# Fitting a nanobody to a Sel1 repeat protein

The starting design is a 125-residue nanobody that rests all three of its binding loops, the CDRs, against a mostly helical patch of a Sel1 repeat-containing protein from Brucellaceae.

The target, possibly a single domain: MVQSQSLLQRDKPATQDRILLELGLKYAIGRDCEIDVVEAHKWLNIAAIRGNQKAARMRNQVAATMSKSELAAALRGARDWMNAH

The starting nanobody: QVQLVESGGGLVQAGGSLRLSCAASGRTSKTLSFGWFRQAPGKEREFVAAIRLIGGITYYADSVKGRFTISRDNAKNTVYLQMNSLKPEDTAVYYCAADEDVDGDVYDPNDYDYWGQGTQVTVSS

In silico complex, binder last:
């Protein structure tokens, strides 16, 4: 793990940020999957916290469709993921 | 980098129906809304209908509400405009448009990044 991460890390943060946005949008619009607003909000929120302003606005549009329990689950998922990564 | 191709236009008698299709290809992963616009000779391009992909929210011009329906097939990257109870005043070239701006005004043609070539709809009396 350490050796392969060292060889690939030069572009890792920018690639990861793009993947987070794309993953969130995939779940938000159901591209190649069923719509999942909890997963969509989670990934868009992580991207937004990392500085992606477009992700923040997408997250807010997803949130407008969510129940309070769904939003709480998404916020917990984002926090847990960010604490582990 | 998005290409849009309209189809389904043609000549129809008043009271008839047509279904327009707009097939999107290329780098469609950033598309957040689709719109239908139309332009009659000597007139400005006018808004017909739009759909935002997040939430599936639809919008219609007052002149087409209750007669036209916009819908989307996620699997095919295709947007449809079902046009019922057609009137001669619906005669126009119909354009499909796509927008990548999360805050775009769906009613404003200047907010759309990509446009199709148009398909002619002619409604005879």
């Amino acid at each position: 793990m350490v050796q392969s991460q060292s060889l690939l890390q030069r572009d890792k943060p920018a690639t990861q940020d793009r993947i987070l946005l794309e993953l969130g949008l995939k779940y938000a619009i159901g591209r190649d999957c069923e719509i999942d607003v909890v997963e969509a909000h989670k990934w868009l929120n992580i991207a937004a916290i990392r500085g992606n302003q477009k992700a923040a606005r997408m997250r807010n549009q997803v949130a407008a469709t969510m129940s309070k329990s769904e939003l709480a689950a998404a916020l917990r998922g984002a926090r847990d993921w960010m604490n582990a990564h | 980098q998005v290409q849009l191709v309209e189809s389904g236009g043609g000549l129809v008698q008043a009271g008839g129906s047509l279904r327009l299709s707009c097939a999107a290809s290329g780098r469609t992963s950033k598309t957040l809304s689709f719109g239908w616009f139309r332009q009659a000779p000597g007139k400005e391009r006018e808004f017909v209908a739009a759909i935002r992909l997040i939430g599936g929210i639809t919008y219609y011009a007052d002149s087409v509400k209750g007669r036209f329906t916009i819908s989307r097939d996620n699997a095919k990257n295709t947007v449809y405009l079902q046009m019922n109870s057609l009137k001669p005043e619906d005669t126009a070239v119909y354009y499909c448009a796509a927008d990548e701006d999360v805050d775009g005004d769906v009613y404003d043609p200047n907010d759309y990044d990509y446009w199709g070539q148009g398909t002619q709809v002619t409604v005879s009396s």

Numbering runs sequentially along each chain, not by an antibody scheme. The binder's L32 (CDR1), I54 (CDR2) and V102 (CDR3) gather around target M58, while binder D103 pairs with target R57. Structures and outcomes here are all computer predictions, with no laboratory measurement behind them.

## 1. What do L32->W and D103->W do together?

Binder L32 lies against target L25 and M58, and D103 forms a salt bridge with target R57. The variant scores far below the start. It has no reliable predicted placement, and either added bulk or lost charge could be responsible.

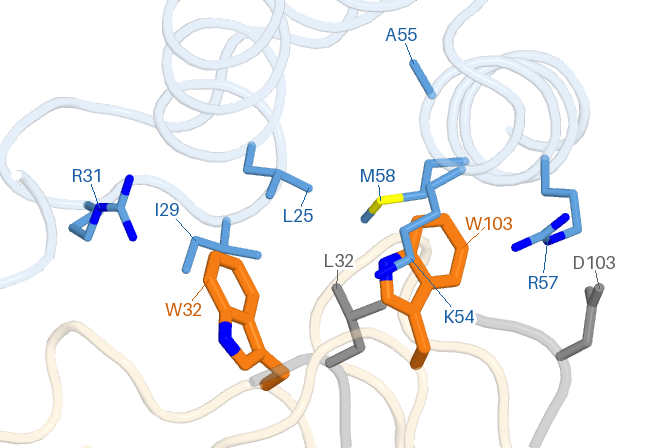
L32->W and D103->W near target L25, R57 and M58, with old side chains gray, new ones orange and target residues blue. Each close-up shows one of several predicted models, with close polar atoms joined by dashes; a bond that most other predictions lack is treated as absent in the text.

## 2. What about D103->Y alone?

Tyrosine replaces the aspartate paired with target R57. Predicted binding is greatly reduced, and no clear binding mode emerges. A neutral ring probably cannot stand in for a compact acid beside arginine.

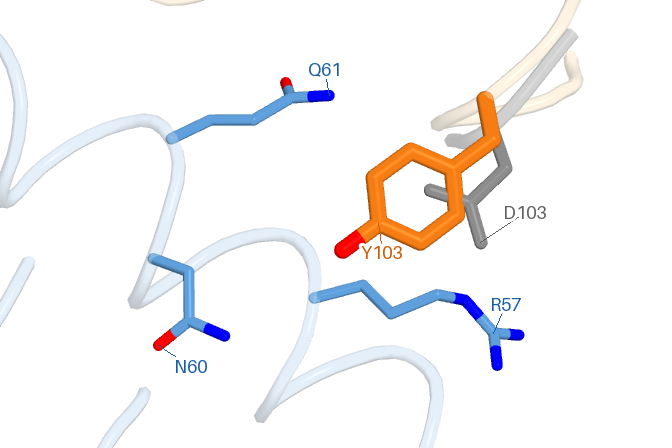
D103->Y near target R57, N60 and Q61.

## 3. How does K30->Y fare?

K30, in CDR1, only grazes target L25. This variant scores above the start and becomes the working design. Y30 rests against target E22 and hydrogen-bonds to it, while binder V102 and D103 gain contacts with target Q61. Tyrosine likely suits this spot by offering both a packing surface and a hydrogen bond donor.

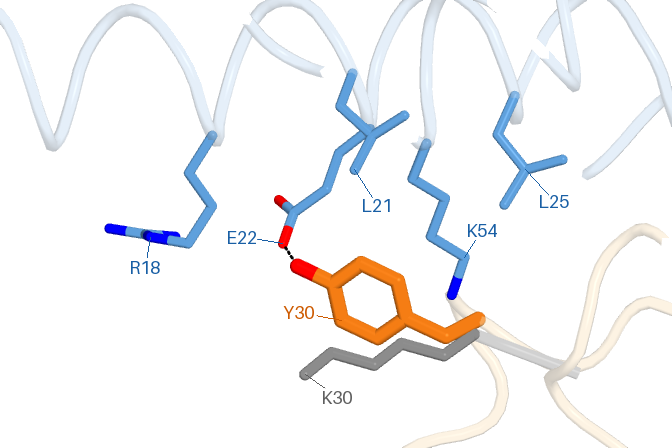
K30->Y near target L21, E22 and L25.

## 4. What follows from E100->I?

E100, in CDR3, makes a backbone hydrogen bond to target K54. The mutation is predicted to be harmful. I100 hardly reaches that lysine, binder V102 loses contact with it, and D103 loses its bond to target Q61. The branched side chain may shift the loop.

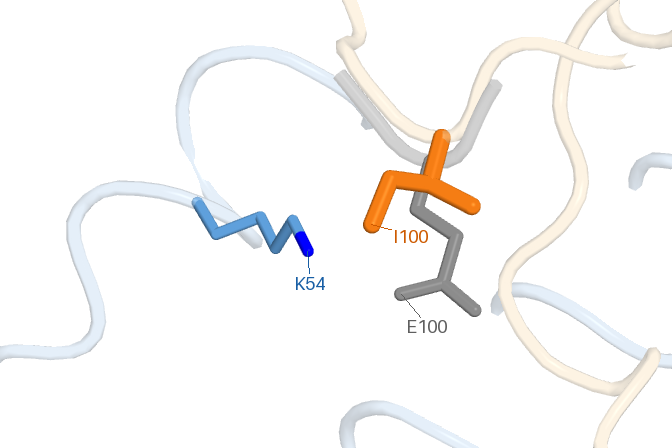
E100->I beside target K54.

## 5. What happens with L53->K?

Binder L53 leans on target I29. With lysine, the variant scores far below the working design and cannot be placed with confidence. A charge is probably a poor partner for this nonpolar contact.

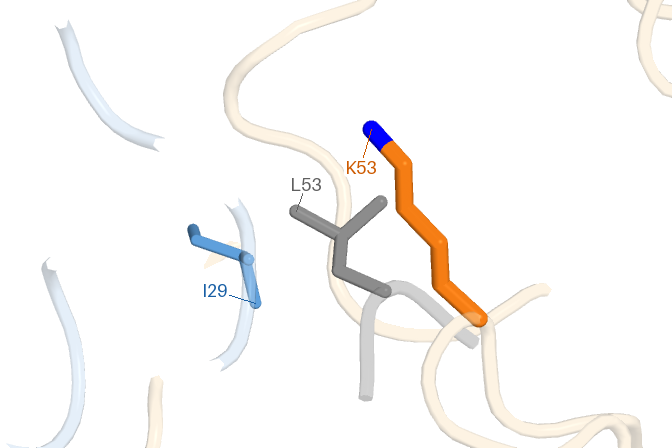
L53->K beside target I29.

## 6. How does the site respond to I54->W?

Binder I54 nestles among target L25, M58, Q61 and V62. Predicted binding is essentially unchanged, so isoleucine stays. Tryptophan leaves target L25 and reaches A28 and T65, and binder T31 gains a hydrogen bond. Binder L32, R72 and E100 each lose a contact, however, so gains and losses may cancel.

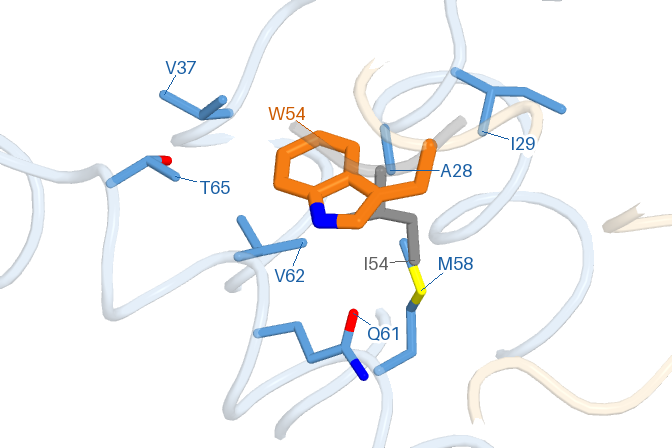
I54->W among target A28, M58, Q61, V62 and T65.

## 7. What comes of S29->T with I54->V?

The backbone of binder S29 hydrogen-bonds to target R31, while I54 spans from target L25 to V62. The pair scores below the working design. T29 trades its bond for contact with target E22. Binder Y30 picks up target L25, but V54 and L32 both lose it, which may loosen the hydrophobic center.

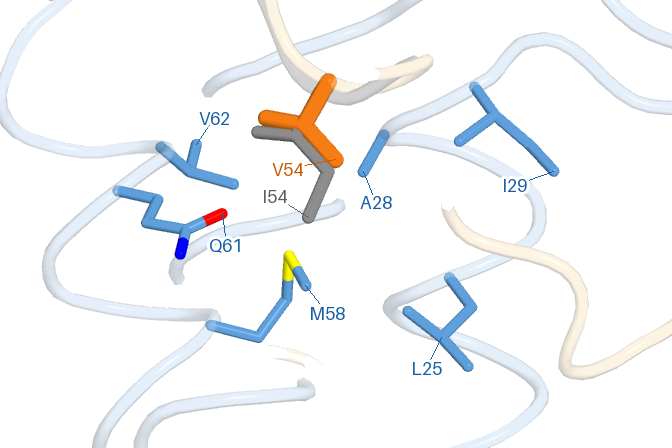
I54->V near target L25, M58, Q61 and V62.

## 8. How do I54->L and D103->E fare?

Both mutations preserve chemistry: nonpolar against target M58, and acidic beside target R57 and Q61. Predicted binding is sharply reduced, leaving no dependable pose. Side-chain shape and length seem to matter, though the two effects cannot be separated here.

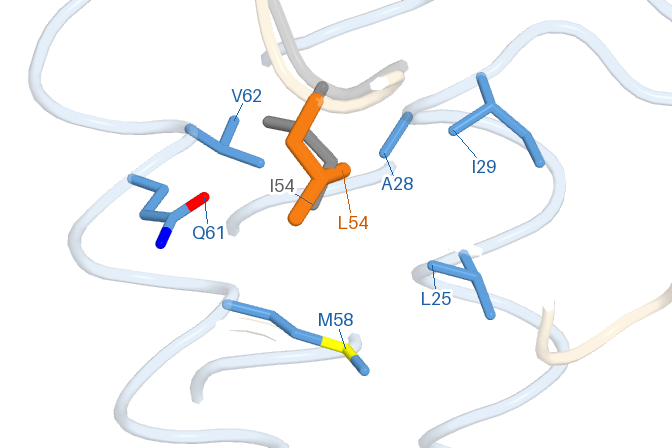
I54->L near target L25, M58, Q61 and V62.

## 9. What does I54->V do by itself?

Valine trims one carbon from the side chain touching target L25, M58, Q61 and V62. This is predicted to be very harmful. Binder positions 54 and 32 again lose target L25, suggesting that valine underfills the site. The drop was milder in variant 7, so T29 may have compensated there.

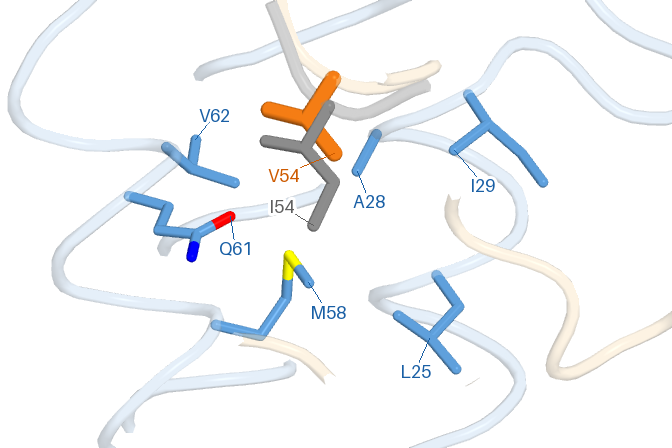
I54->V among target L25, M58, Q61 and V62.

## 10. What about T31->I with I54->L?

Binder T31 brushes target I29 and R31, while I54 sits between target L25 and the helix bearing M58. The variant scores below the working design. I31 remains peripheral, L54 keeps only target M58 and Q61, and binder T28, L32 and V102 each lose a contact. Leucine's different branching may fit less well.

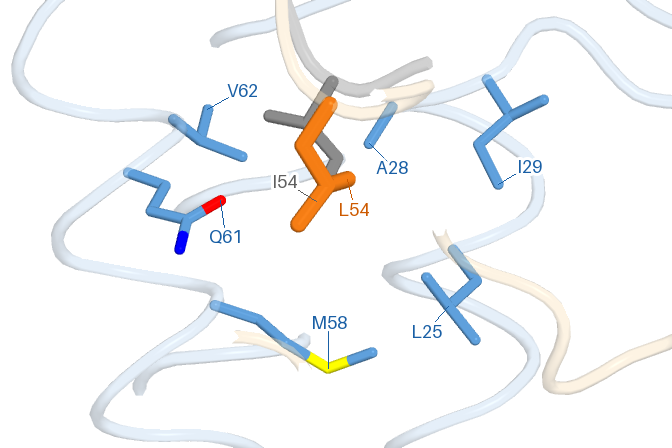
I54->L among target L25, M58, Q61 and V62.

## 11. Where do V102->W and D103->Q lead?

Binder V102 touches target K54, R57, M58 and Q61, and D103 bonds with R57 and Q61. Predicted binding is reduced. W102 retains only M58 and Q61, Q103 scarcely meets R57, and binder I54 and E100 lose contacts too. Crowding, the missing charge or both could explain it.

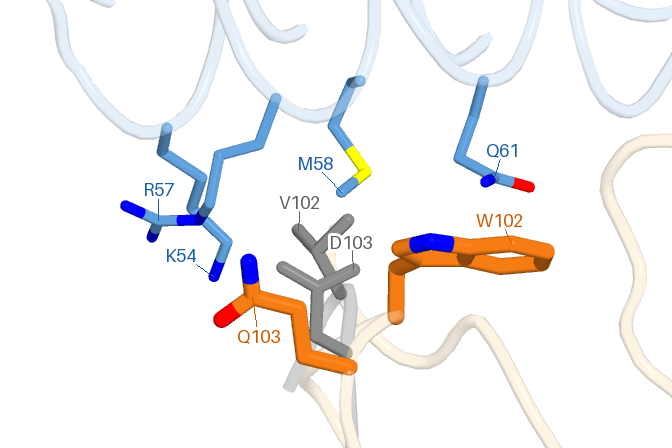
V102->W and D103->Q near target K54, R57, M58 and Q61.

## 12. What is the effect of S29->W with I54->H?

Binder S29 bonds through its backbone to target R31, and I54 covers the patch around target M58. The variant lands far below the working design. W29 lies against target E22 instead, H54 and L32 miss target L25, and binder R27 approaches the like-charged target R18. That repulsion and histidine's polarity are both plausible costs.

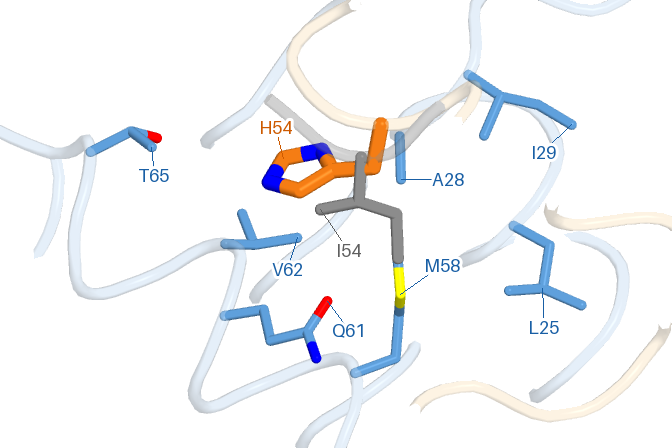
I54->H near target L25, M58, Q61 and V62.

## 13. How do L32->I and I54->A combine?

Both original residues touch target L25 and M58. Replacing them is predicted to be very harmful, and the nanobody's position becomes uncertain. Reshaping one side chain while shortening the other probably hollows out their shared hydrophobic cluster.

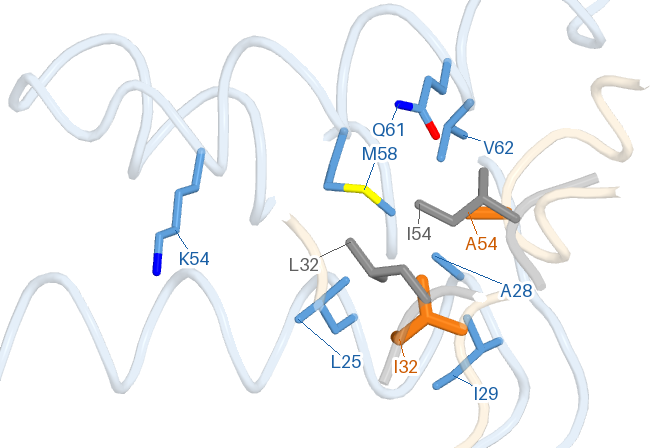
L32->I and I54->A around target L25 and M58.

## 14. What does L32->F change?

A ring replaces the leucine lying on target L25 and M58. Predicted binding is greatly reduced. F32 touches target K54 and M58 but not L25, and binder Y30, I54 and E100 each lose a contact. The ring seems to unsettle all three loops.

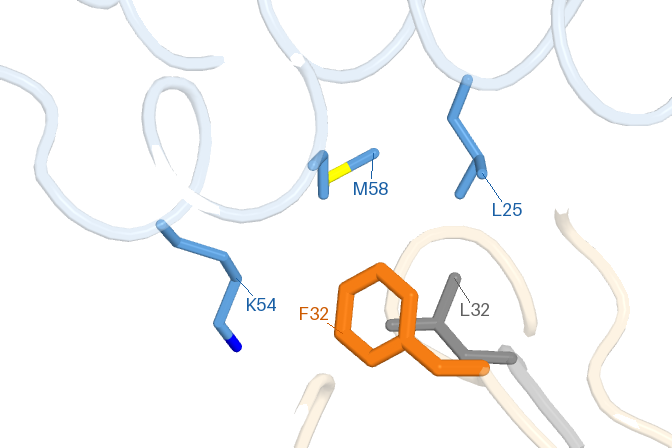
L32->F near target L25, K54 and M58.

## 15. What about I54->F with D101->Q?

Binder I54 touches target L25, M58, Q61 and V62, while D101 has no consistent partner. The pair is predicted to be helpful, and both mutations join Y30 in the working design. F54 exchanges target L25 for A28 and T65, binder L32 and R72 each lose a contact, and Q101 still lacks a steady partner.

The ring may fill the site better, but tryptophan reached the same residues without a gain, so contacts alone do not explain this. Removing the charge at 101 could also contribute.

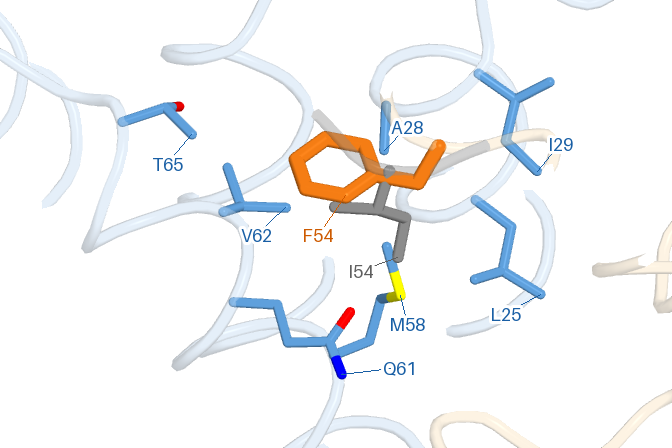
I54->F among target A28, M58, Q61, V62 and T65.

## 16. What happens with F54->M and D103->T?

Binder F54 stretches from target A28 to T65, while D103 now only skims target R57 and Q61. The variant scores far below the working design, with no convincing arrangement of the two proteins. Flexible methionine may replace the ring poorly, and the acid may matter even at a distance.

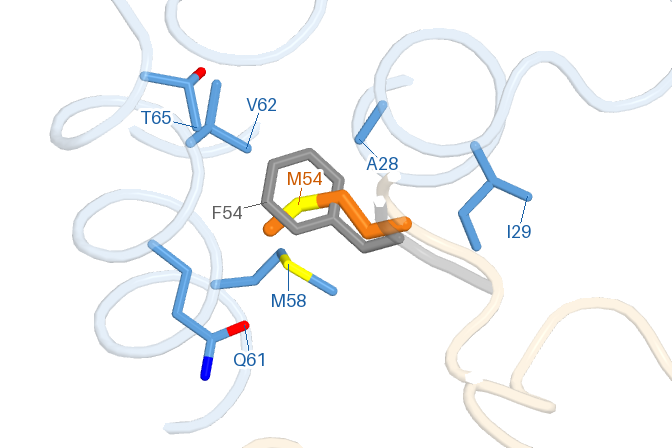
F54->M near target A28, M58, Q61, V62 and T65.

## 17. How do T28->N and D103->G fare?

Binder T28 makes a backbone hydrogen bond to target R31, and D103 sits loosely by target R57 and Q61. Predicted binding is steeply reduced, and the pose is unresolved. Glycine removes a charge and may slacken CDR3, though asparagine could also disturb CDR1.

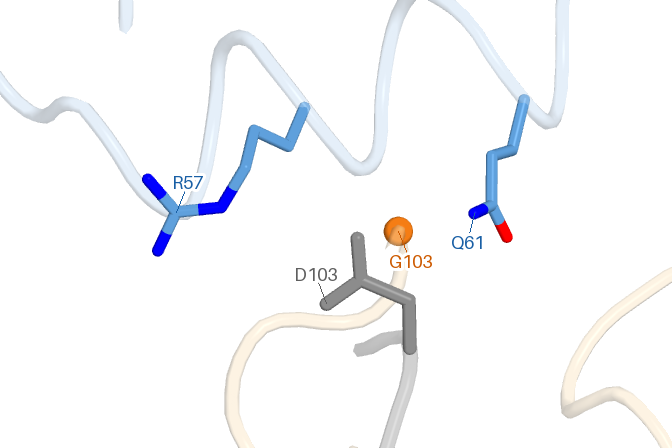
D103->G near target R57 and Q61.

## 18. What does F54->P do?

Proline replaces the ring covering target A28, M58, Q61, V62 and T65. The mutation is predicted to be very harmful, and no trustworthy complex results. Proline offers much less surface and may also distort CDR2.

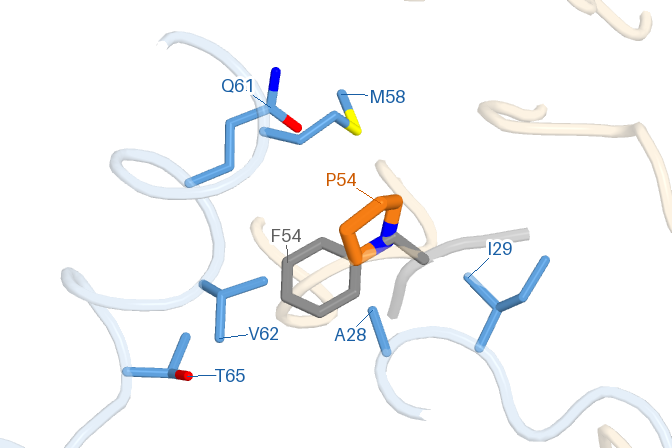
F54->P near target A28, M58, Q61, V62 and T65.

## What does this target want from a binder?

The best design is variant 15, which carries K30->Y, I54->F and D101->Q and scores far above the start, with a confidently predicted interface.

Its sequence: QVQLVESGGGLVQAGGSLRLSCAASGRTSYTLSFGWFRQAPGKEREFVAAIRLFGGITYYADSVKGRFTISRDNAKNTVYLQMNSLKPEDTAVYYCAADEQVDGDVYDPNDYDYWGQGTQVTVSS

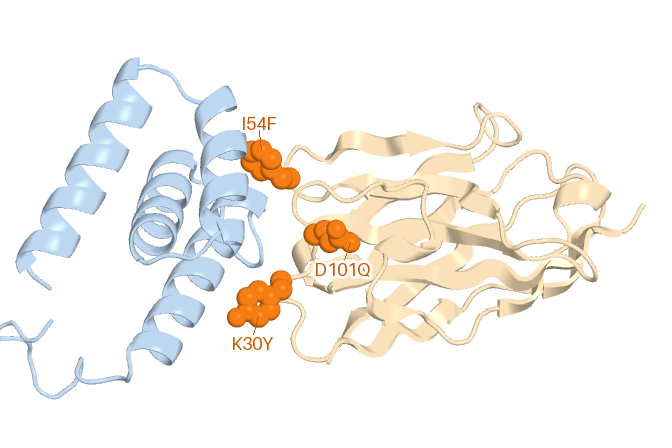
The final complex, with the target pale blue, the binder pale orange and the side chains changed from the start as orange spheres.

The predictions favor a closely fitted hydrophobic center: binder L32 on target L25, L53 on target I29, and V102 against target K54, R57, M58 and Q61. Binder position 54 suits isoleucine or a large, mostly nonpolar ring, with phenylalanine alongside Q101 scoring best.

Around that center, they favor binder Y30 against target L21 and E22. Backbone hydrogen bonds tie binder T28, S29 and T31 to target R31, and binder E100 to target K54. Aspartate at binder 103 looks worth keeping despite its light final contact: every variant replacing it scores lower, although only tyrosine was tried alone.

The predictions disfavor aromatic bulk at binder position 32, lysine at 53, isoleucine at 100, and small side chains or proline at 54. Even conservative swaps deserve caution, since removing one carbon from I54 greatly reduces predicted binding.